**A minibinder for the exposed strand of a Sulfurospirillum branched-chain aminotransferase**

The binder covers one edge of a branched-chain amino acid aminotransferase from an unclassified Sulfurospirillum, where an exposed strand rich in acidic residues runs beside loops that offer polar and greasy patches. The target chain may be a single domain of the enzyme. Every structure and every effect on binding described here was computed, not measured at the bench.

Target sequence: MCLCFETIKIVDGVCENISFHQSRFNKTREKLFSSNQKIDLKNAIQAPLKGVYRAKVVYGNEIENIEIRAYEPRREFSRFLLKKADFEYAYKFLDRRALEQRHEGFDEVVFVKDELLTDTSIANIALLIDGVWKTPKSPLLKGTMRAKLLSDGMLQEENLSKSDIKIAQKFAIMNALMGFKILDNITIEEEN

Starting binder, 64 residues: MILEEASFEYGDYYVYMKVFRDNNVLYALGLFESKTGDDPTILHFKINEEAAEVIERFIREKKT

Here is the predicted structure of the unmutated complex.
């Protein structure tokens, strides 16, 4: 059984962007688990009233478990390794082994599929080109933060290649926990 | 529907536990808050009827 999960940021009792998480949760359950019984993520999550937490909701036809822990600071990201992706990750599967590629000496990978940039192992990406934040049209996984920022009109979908890295003014990564994070002084290097 | 719940102390933790049914599925929830002030952890997982009975008995024994 291929279980899926949602990672939801909780700030002072509020599940951030819950409607986007709910939408992905519903679509995944319908498509992969043939489930159309409504389960309300907000009601299922016991959100602590004070502080910043992450909730990991593991599910299939039904919720299997929820783990809520304090949100721990993330390491900085400065060196990225381009890696070819010959796999699919269109749903947020609990089994993340395909995303766990070797990148010794680097902080993260940026996956390339069919000659186009896609995602890091943990985040969607964006490039600032000619004053416009552009995000890959065909990412590996359609993240909830990406969906929100597209809905807000902050991002524009576009096919991006390795050559677009050279003309980009800025590089950003995004996921539900980090939000939209602009990274300065980074390198993106090709695999030998 | 909550079947059993209690708050109690266990070792270095303040603990809240419940067993409940939601959408016809049984769950156990535990909230663990360290007495030394660390942020709480909440664990919520699906259980079967046999596990529910064991956990409900444990919770009942912890009531004051």
């Amino acid at each position: 059984m291929c279980l899926c999960f949602e990672t939801i940021k909780i700030v002072d009792g509020v599940c951030e962007n819950i409607s986007f998480h709910q939408s992905r949760f519903n679509k995944t359950r319908e498509k992969l688990f043939s489930s159309n019984q409504k389960i309300d993520l907000k009601n299922a999550i016991q959100a602590p009233l004070k502080g910043v937490y992450r909730a990991k909701v593991v599910y299939g036809n039904e919720i299997e478990n929820i783990e809520i822990r304090a949100y721990e600071p993330r390491r900085e990201f400065s060196r990225f390794l381009l890696k070819k992706a010959d796999f699919e990750y269109a749903y947020k599967f609990l089994d993340r082994r395909a995303l766990e590629q070797r990148h010794e000496g680097f902080d993260e990978v940026v996956f390339v599929k069919d000659e186009l940039l896609t995602d890091t192992s943990i985040a969607n990406i964006a490039l600032l080109i000619d004053g416009v934040w552009k995000t890959p049209k065909s990412p590996l996984l359609k993240g909830t933060m990406r969906a929100k920022l597209l809905s807000d009109g902050m991002l524009q979908e576009e096919n991006l290649s390795k050559s677009d890295i050279k003309i980009a003014q800025k590089f950003a990564i995004m996921n539900a926990l980090m939000g939209f994070k602009i990274l300065d002084n980074i390198t993106i290097e090709e695999e030998n | 529907m909550i079947l059993e719940e209690a708050s109690f102390e266990y070792g270095d933790y303040y603990v809240y536990m419940k067993v409940f049914r939601d959408n016809n599925v049984l769950y156990a929830l535990g909230l663990f808050e360290s007495k030394t002030g660390d942020d709480p952890t909440i664990l919520h997982f699906k259980i079967n009827e046999e596990a529910a009975e064991v956990i409900e008995r444990f919770i009942r024994e912890k009531k004051t």

On the target, the strand runs from Glu64 to Ala70, with Glu62 and Ile63 in the loop before it and Gln46 and Pro48 in a loop nearby. The binder's fourth strand, residues 39 to 46, lies along it: Ile42, His44 and Lys46 form backbone hydrogen bonds with the target's Ile68, Ile66 and Glu64. The binder's third strand adds Val25 against Glu62, Tyr27 at Ile63 and Leu29 against Gln46. This design was the first baseline.

1. The first variant put valine in place of Tyr27 and isoleucine in place of Thr41. Tyr27, on strand 3, touched the target's Ile63 and hydrogen-bonded to its backbone; Thr41, on strand 4, lay against Arg69. What the pair did to predicted binding was weaken it severely, and the baseline stood. The model could not place this binder with confidence, so no new contacts can be read. Valine has no hydroxyl to replace tyrosine's hydrogen bond, which may be part of the cause, but the two substitutions were not separated.

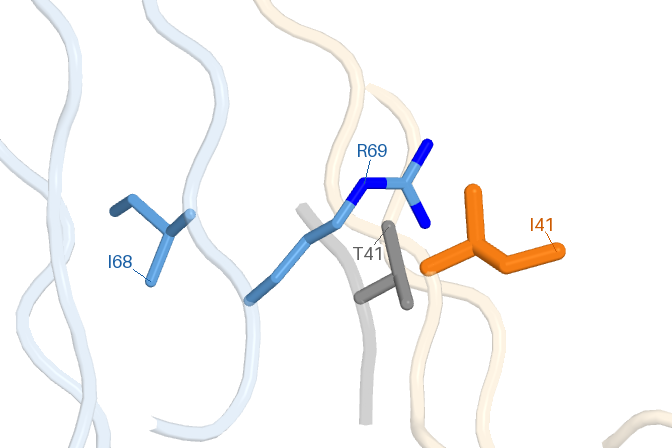
Isoleucine in place of the binder's Thr41, laid onto the earlier design's pose near the target's Ile68 and Arg69, with the old side chain gray, the new one orange and the target's residues blue. These views use one predicted model apiece and draw its polar contacts as dashes; a bond that most other predictions lack is treated as absent in the text.

2. Next came proline in place of Lys46, near the end of strand 4. The lysine formed salt bridges with the target's Glu62 and Glu64 and shared a backbone hydrogen bond with Glu64. The proline variant showed much poorer predicted binding, so the baseline was kept. Again the binding pose was too uncertain to interpret. Proline carries no positive charge and lacks the backbone hydrogen that strands commonly use in pairing, so both links to the target were probably compromised.

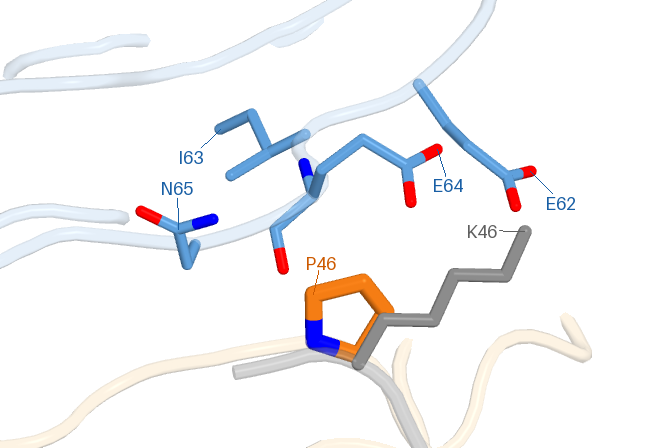
Proline in place of the binder's Lys46, laid onto the earlier design's pose, with the target's Glu62, Ile63, Glu64 and Asn65.

3. The third variant carried leucine in place of His44, in the middle of strand 4. His44 paired with the target's Ile66 through the backbone and rested its side chain on the same residue. Mutant: leucine for His44; predicted classification: strongly affinity-reducing. The baseline did not change. No reliable arrangement emerged from the model, and the contacts do not explain why a greasy side chain should fare so badly beside an isoleucine.

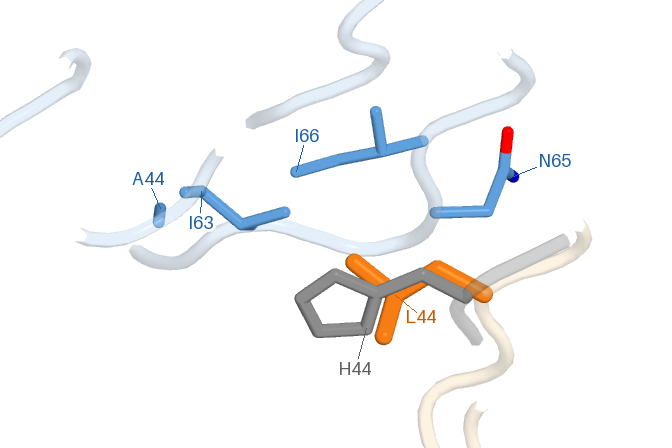
Leucine in place of the binder's His44, laid onto the earlier design's pose, with the target's Ala44, Ile63, Asn65 and Ile66.

4. Two strand 4 positions then changed together: methionine in place of His44, which touched the target's Ile66, and arginine in place of Lys46, which bridged Glu62 and Glu64. Basically, the pair pushed predicted binding upward by a large margin, and this variant became the baseline. Met44 kept both the backbone pairing and the contact with Ile66. Arg46 still touched both glutamates, though its salt bridge was now with Glu64 alone, and the binder's Asp39 gained a hydrogen bond to Tyr53. Arginine preserves the positive charge facing an acidic patch, but the gain cannot be assigned to either substitution.

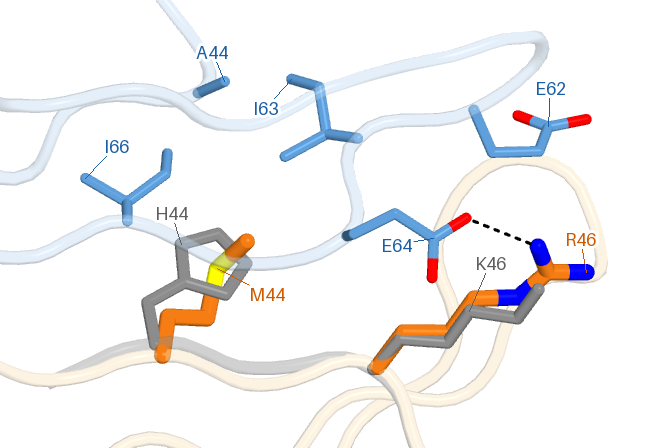
Arginine in place of the binder's Lys46 and methionine in place of His44, with the target's Ala44, Glu62, Ile63, Glu64 and Ile66.

5. On the new baseline, isoleucine took the place of Val25, which lay against the target's Glu62 from strand 3, and methionine the place of Ile42, which touched Gln46, Pro48 and Ile68 from strand 4. In our computational screen, this double variant was predicted to weaken binding greatly, and it was not carried forward. Ile25 still met Glu62. Met42 kept its backbone bond to Ile68 but exchanged Gln46 and Pro48 for Ile66, while Leu29 lost Gln46 and Asp39 lost its bond to Tyr53. The loss of loop contacts probably contributed.

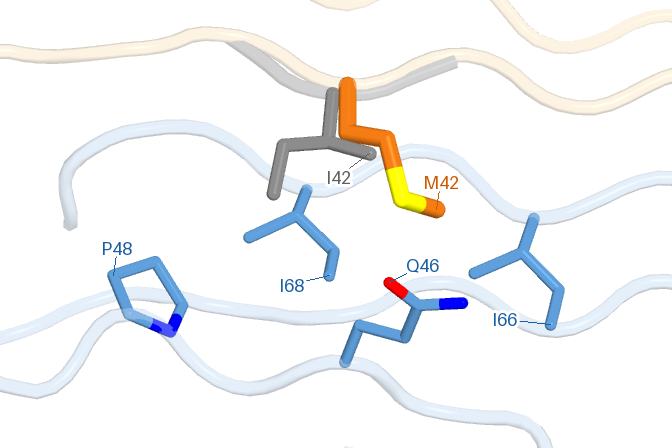
Methionine in place of the binder's Ile42, with the target's Gln46, Pro48, Ile66 and Ile68.

6. Leucine in place of Phe45 and phenylalanine in place of Arg46 followed, side by side on strand 4. Phe45 had rested on the target's Asn65; Arg46 had held Glu64 by salt bridge and backbone and touched Glu62. Carrying both, the complex was predicted to be far less stable than the running best, which stayed in place. The model gave no dependable pose. Removing the positive charge beside two glutamates is a likely contributor, though the part played by Phe45 remains open.

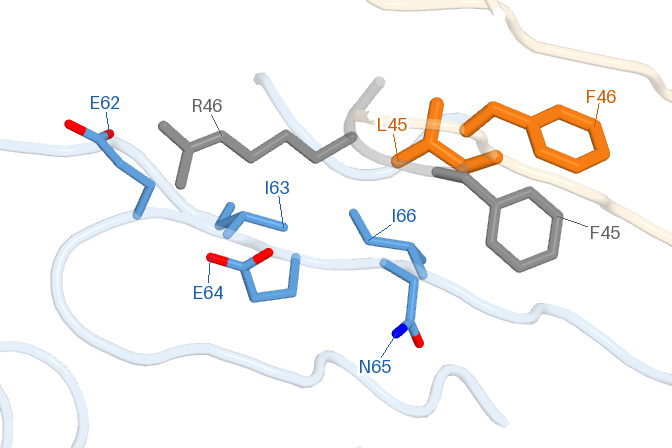
Leucine in place of the binder's Phe45 and phenylalanine in place of Arg46, laid onto the earlier design's pose, with the target's Glu62, Ile63, Glu64, Asn65 and Ile66.

7. Here valine replaced Ile42, with its contacts to Gln46, Pro48 and Ile68, and a second valine replaced Ala51, a residue on helix 1 with no steady contact with the target. What the pair did to predicted binding was weaken it by a large amount, leaving the baseline as it was. The position of the binder could not be modelled with confidence. Valine is smaller than isoleucine and may fill the space at position 42 less well, but a disturbance from the helix substitution cannot be excluded.

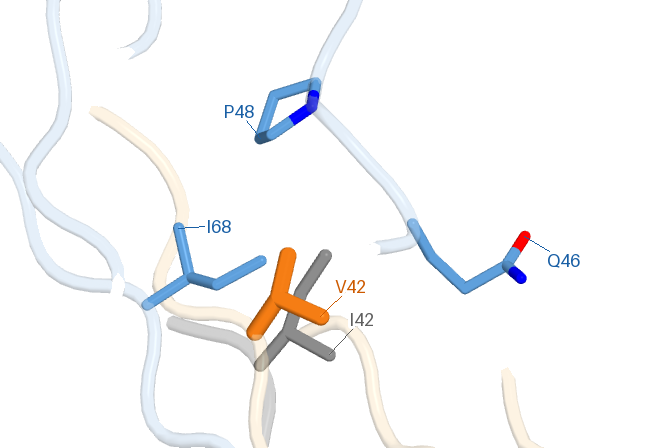
Valine in place of the binder's Ile42, with the target's Gln46, Pro48 and Ile68.

8. This variant combined isoleucine in place of Leu29 with glutamate in place of Asp39. Leu29, on strand 3, touched the target's Gln46; Asp39, at the start of strand 4, hydrogen-bonded to Tyr53 and lay near Ala70. The double variant showed far poorer predicted binding and was set aside. Its contacts could not be resolved. Both changes are conservative in polarity and charge, so the contacts alone do not account for the size of the loss.

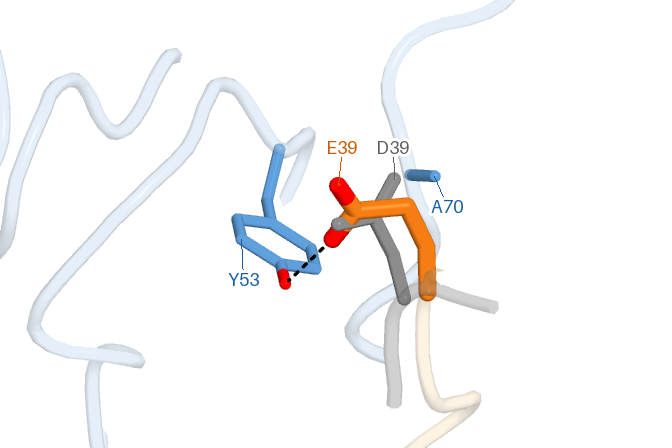
Glutamate in place of the binder's Asp39, with the target's Tyr53 and Ala70.

9. Valine in place of Ile42 returned, this time with asparagine in place of Phe45, the neighbor that rested on the target's Asn65. Mutant: the two together; predicted classification: strongly affinity-reducing. The baseline was retained. Once more the model offered no trustworthy pose. Asparagine gives up the large aromatic surface of phenylalanine, and valine gives up some of isoleucine's bulk; either loss could matter, and this variant cannot tell them apart.

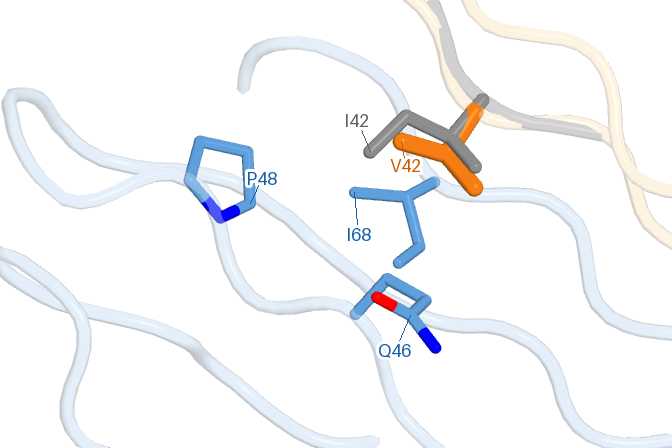
Valine in place of the binder's Ile42, laid onto the earlier design's pose, with the target's Gln46, Pro48 and Ile68.

10. Alanine in place of Tyr27 was tested alone. In the baseline, this strand 3 tyrosine hydrogen-bonded through its side chain to the backbone of the target's Ile63. Basically, the alanine pushed predicted binding sharply downward, and the baseline held. No confident placement was found. Alanine has neither the hydroxyl nor the ring, so the missing hydrogen bond is a reasonable explanation, and it would also fit the earlier valine variant.

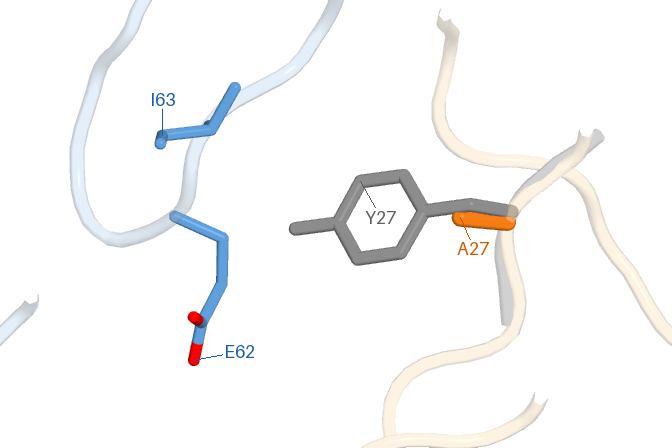
Alanine in place of the binder's Tyr27, laid onto the earlier design's pose, with the target's Glu62 and Ile63.

11. Valine in place of Leu29 and arginine in place of Phe45 were introduced together. Leu29 lay against the target's Gln46, and Phe45 against Asn65. In our computational screen, this variant was predicted to weaken binding, plainly though not drastically, and the baseline stayed. Val29 only grazed Gln46, and Arg45 made fleeting contact with Glu64 and Asn65. The shorter valine probably reached Gln46 less well, while arginine's charge won no firm partner.

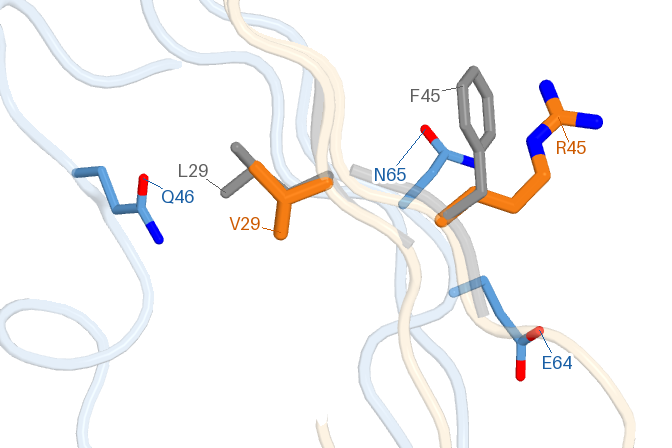
Arginine in place of the binder's Phe45 and valine in place of Leu29, with the target's Gln46, Glu64 and Asn65.

12. Isoleucine in place of Thr41, which touched the target's Arg69, was paired with tryptophan in place of Ile42, which touched Gln46, Pro48 and Ile68. Carrying both, the complex was predicted to be much less stable than the running best, and it was not adopted. Ile41 still met Arg69. Trp42 kept Gln46, Ile68 and the backbone bond but lost Pro48, and Asp39 lost its contacts with Tyr53. Tryptophan's bulk may have been too much for the site, though the partner substitution also changed.

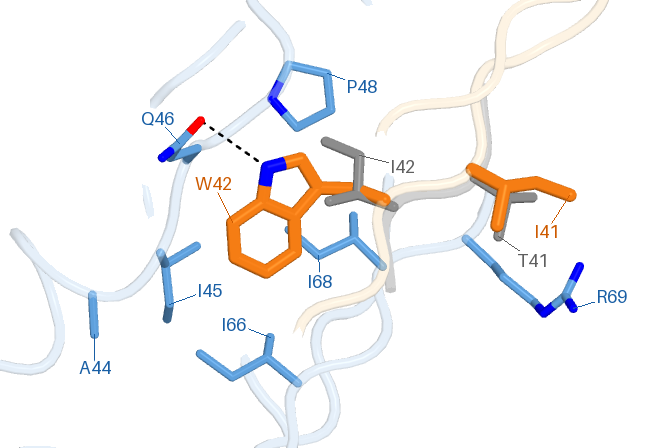
Tryptophan in place of the binder's Ile42 and isoleucine in place of Thr41, with the target's Ala44, Ile45, Gln46, Pro48, Ile66, Ile68 and Arg69.

13. Attention moved to strand 2, where isoleucine took the place of Asp22, a residue with no steady contact with the target. What this did to predicted binding was strengthen it, a plain gain, and the variant became the baseline. Ile22 settled against the target's Ala44, a nonpolar match that a charged aspartate could not offer as well. Nearby, Lys18 gained a hydrogen bond to Gln46, Asn23 reached Gln37 and Tyr27 touched Ile63 again, while Asp39 lost its bond to Tyr53 and Ile42 its contact with Gln46.

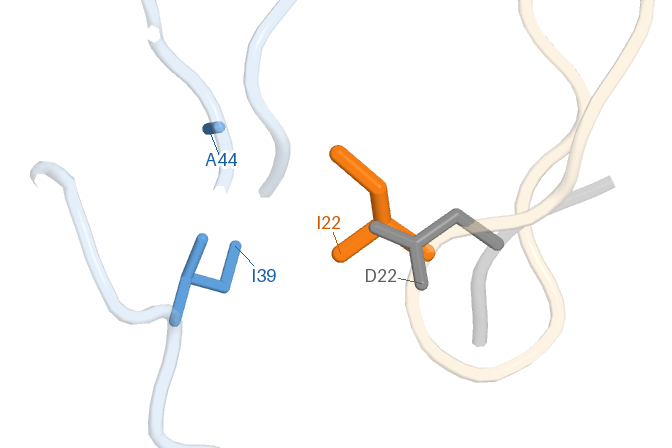
Isoleucine in place of the binder's Asp22, with the target's Ile39 and Ala44.

14. Histidine in place of Lys18 and glutamine in place of Phe45 came next. Lys18, on strand 2, hydrogen-bonded to the target's Gln46; Phe45 now made only light contact with Glu64 and Asn65. The double variant showed poorer predicted binding, and the baseline remained. His18 had no steady partner. Gln45 gained a hydrogen bond to the backbone of Glu64, and Ile42 regained Gln46 but lost Ala47, while Thr41 lost a hydrogen bond to Arg69. The lost lysine bond may outweigh the new one, but the two effects were not separated.

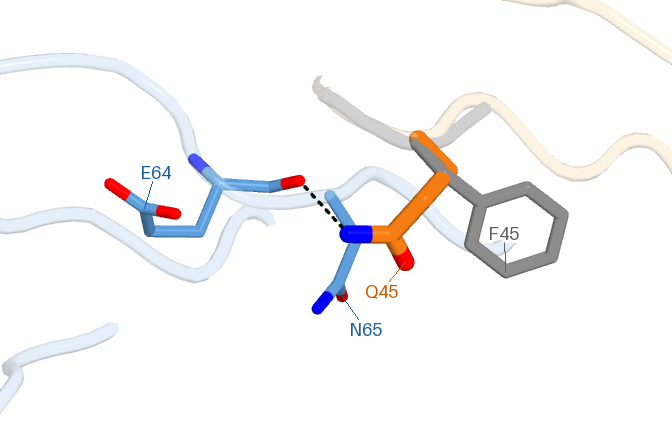
Glutamine in place of the binder's Phe45, with the target's Glu64 and Asn65.

15. Arginine in place of Lys18, the partner of Gln46, was combined with alanine in place of Arg46, which held the target's Glu64 by salt bridge and backbone and touched Glu62. Mutant: this pair; predicted classification: affinity-reducing. The baseline was unchanged. Arg18 only brushed Gln46, and Ala46 kept just the backbone bond to Glu64. Ile42 exchanged Ala47 for Gln46. Losing the charge opposite the glutamates is a likely reason, with the change at position 18 a possible second.

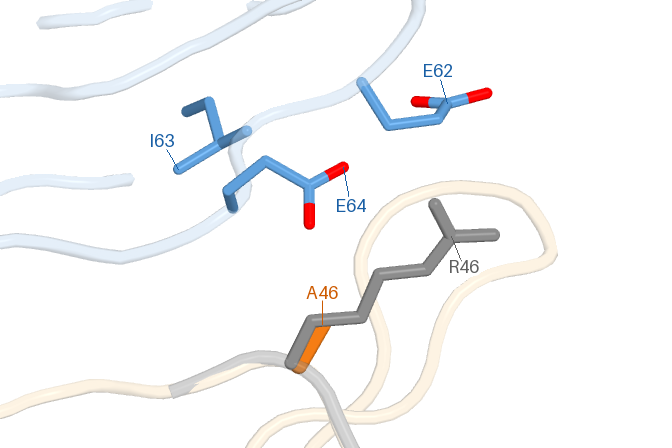
Alanine in place of the binder's Arg46, with the target's Glu62, Ile63 and Glu64.

16. Glutamate in place of Pro40, alone, altered the start of strand 4, where the proline lay against the target's Tyr53. Basically, it pushed predicted binding nowhere, and the baseline was kept. Glu40 stayed against Tyr53 and added a hydrogen bond from its backbone. Ile42 regained Gln46 but lost Ala47, and Thr41 lost its bond to Arg69. These gains and losses may roughly cancel.

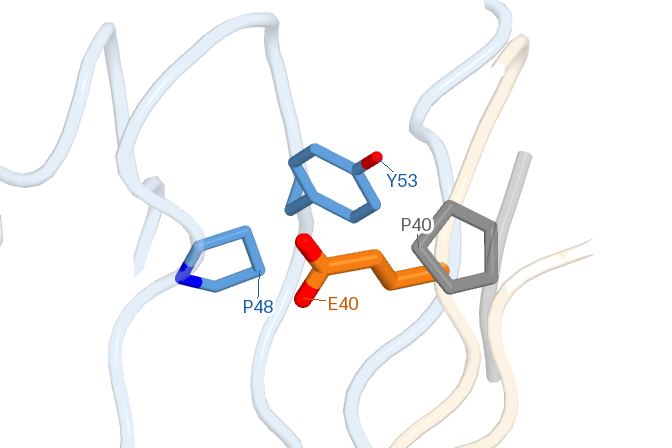
Glutamate in place of the binder's Pro40, with the target's Pro48 and Tyr53.

17. The last variant joined glutamate in place of Leu31, a strand 3 residue without a steady target contact, to alanine in place of Pro40, which lay against Tyr53. In our computational screen, the pair was predicted to strengthen binding, a plain gain, and it became the baseline. Glu31 lightly touched Gln46. Ala40 made the same backbone bond to Tyr53 as Glu40 had, and the same shifts appeared at Ile42 and Thr41. Since those features had come without a gain before, they do not explain this one, and the credit cannot be divided.

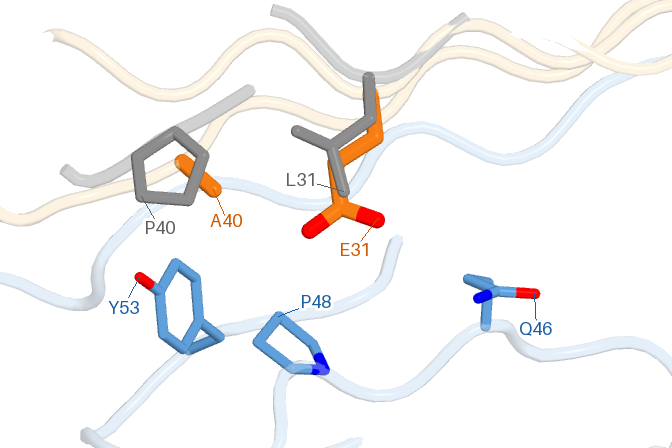
Alanine in place of the binder's Pro40 and glutamate in place of Leu31, with the target's Gln46, Pro48 and Tyr53.

The overall best is therefore the seventeenth variant, which differs from the start by isoleucine at 22, glutamate at 31, alanine at 40, methionine at 44 and arginine at 46. Its binding was predicted to be far stronger than the starting design's, with a confidently modelled interface.

Final binder: MILEEASFEYGDYYVYMKVFRINNVLYALGEFESKTGDDATILMFRINEEAAEVIERFIREKKT

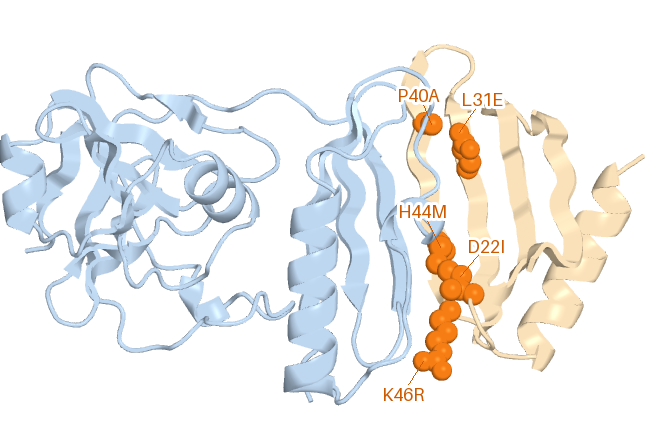
The whole final complex, with the target in pale blue, the binder in pale orange and the side chains that differ from the start shown as orange spheres.

What this target wants, as far as the predictions show, is a binder strand paired with its own strand at Glu64, Ile66 and Ile68, and side chains suited to each neighbor. Position 46 favors a positive charge facing Glu62 and Glu64: proline alone was strongly disfavored, and phenylalanine and alanine did poorly in pairs. Position 27 favors tyrosine, whose side chain bonds to the backbone of Ile63; alanine alone cost a great deal.

Position 42 favors isoleucine, set among Gln46, Pro48 and Ile68. Valine, methionine and tryptophan all came with large predicted losses, though always beside another substitution. Position 44 favors methionine over leucine against Ile66, with the caution that methionine was tested only alongside Arg46. At position 22, a nonpolar isoleucine against Ala44 helped by itself.

Phe45, Leu29 and Lys18 are best left alone for now: each replacement tried there accompanied a loss, but none was tested singly. The same caution covers Val25, Asp39 and Thr41. Position 40 looks more forgiving, since glutamate was neutral and alanine belonged to a favorable pair. The predictions advise against removing the charge at 46 or the tyrosine at 27, and against assuming that a similar greasy side chain will do at 42 or 44. Testing the paired substitutions one at a time would settle most of the open questions.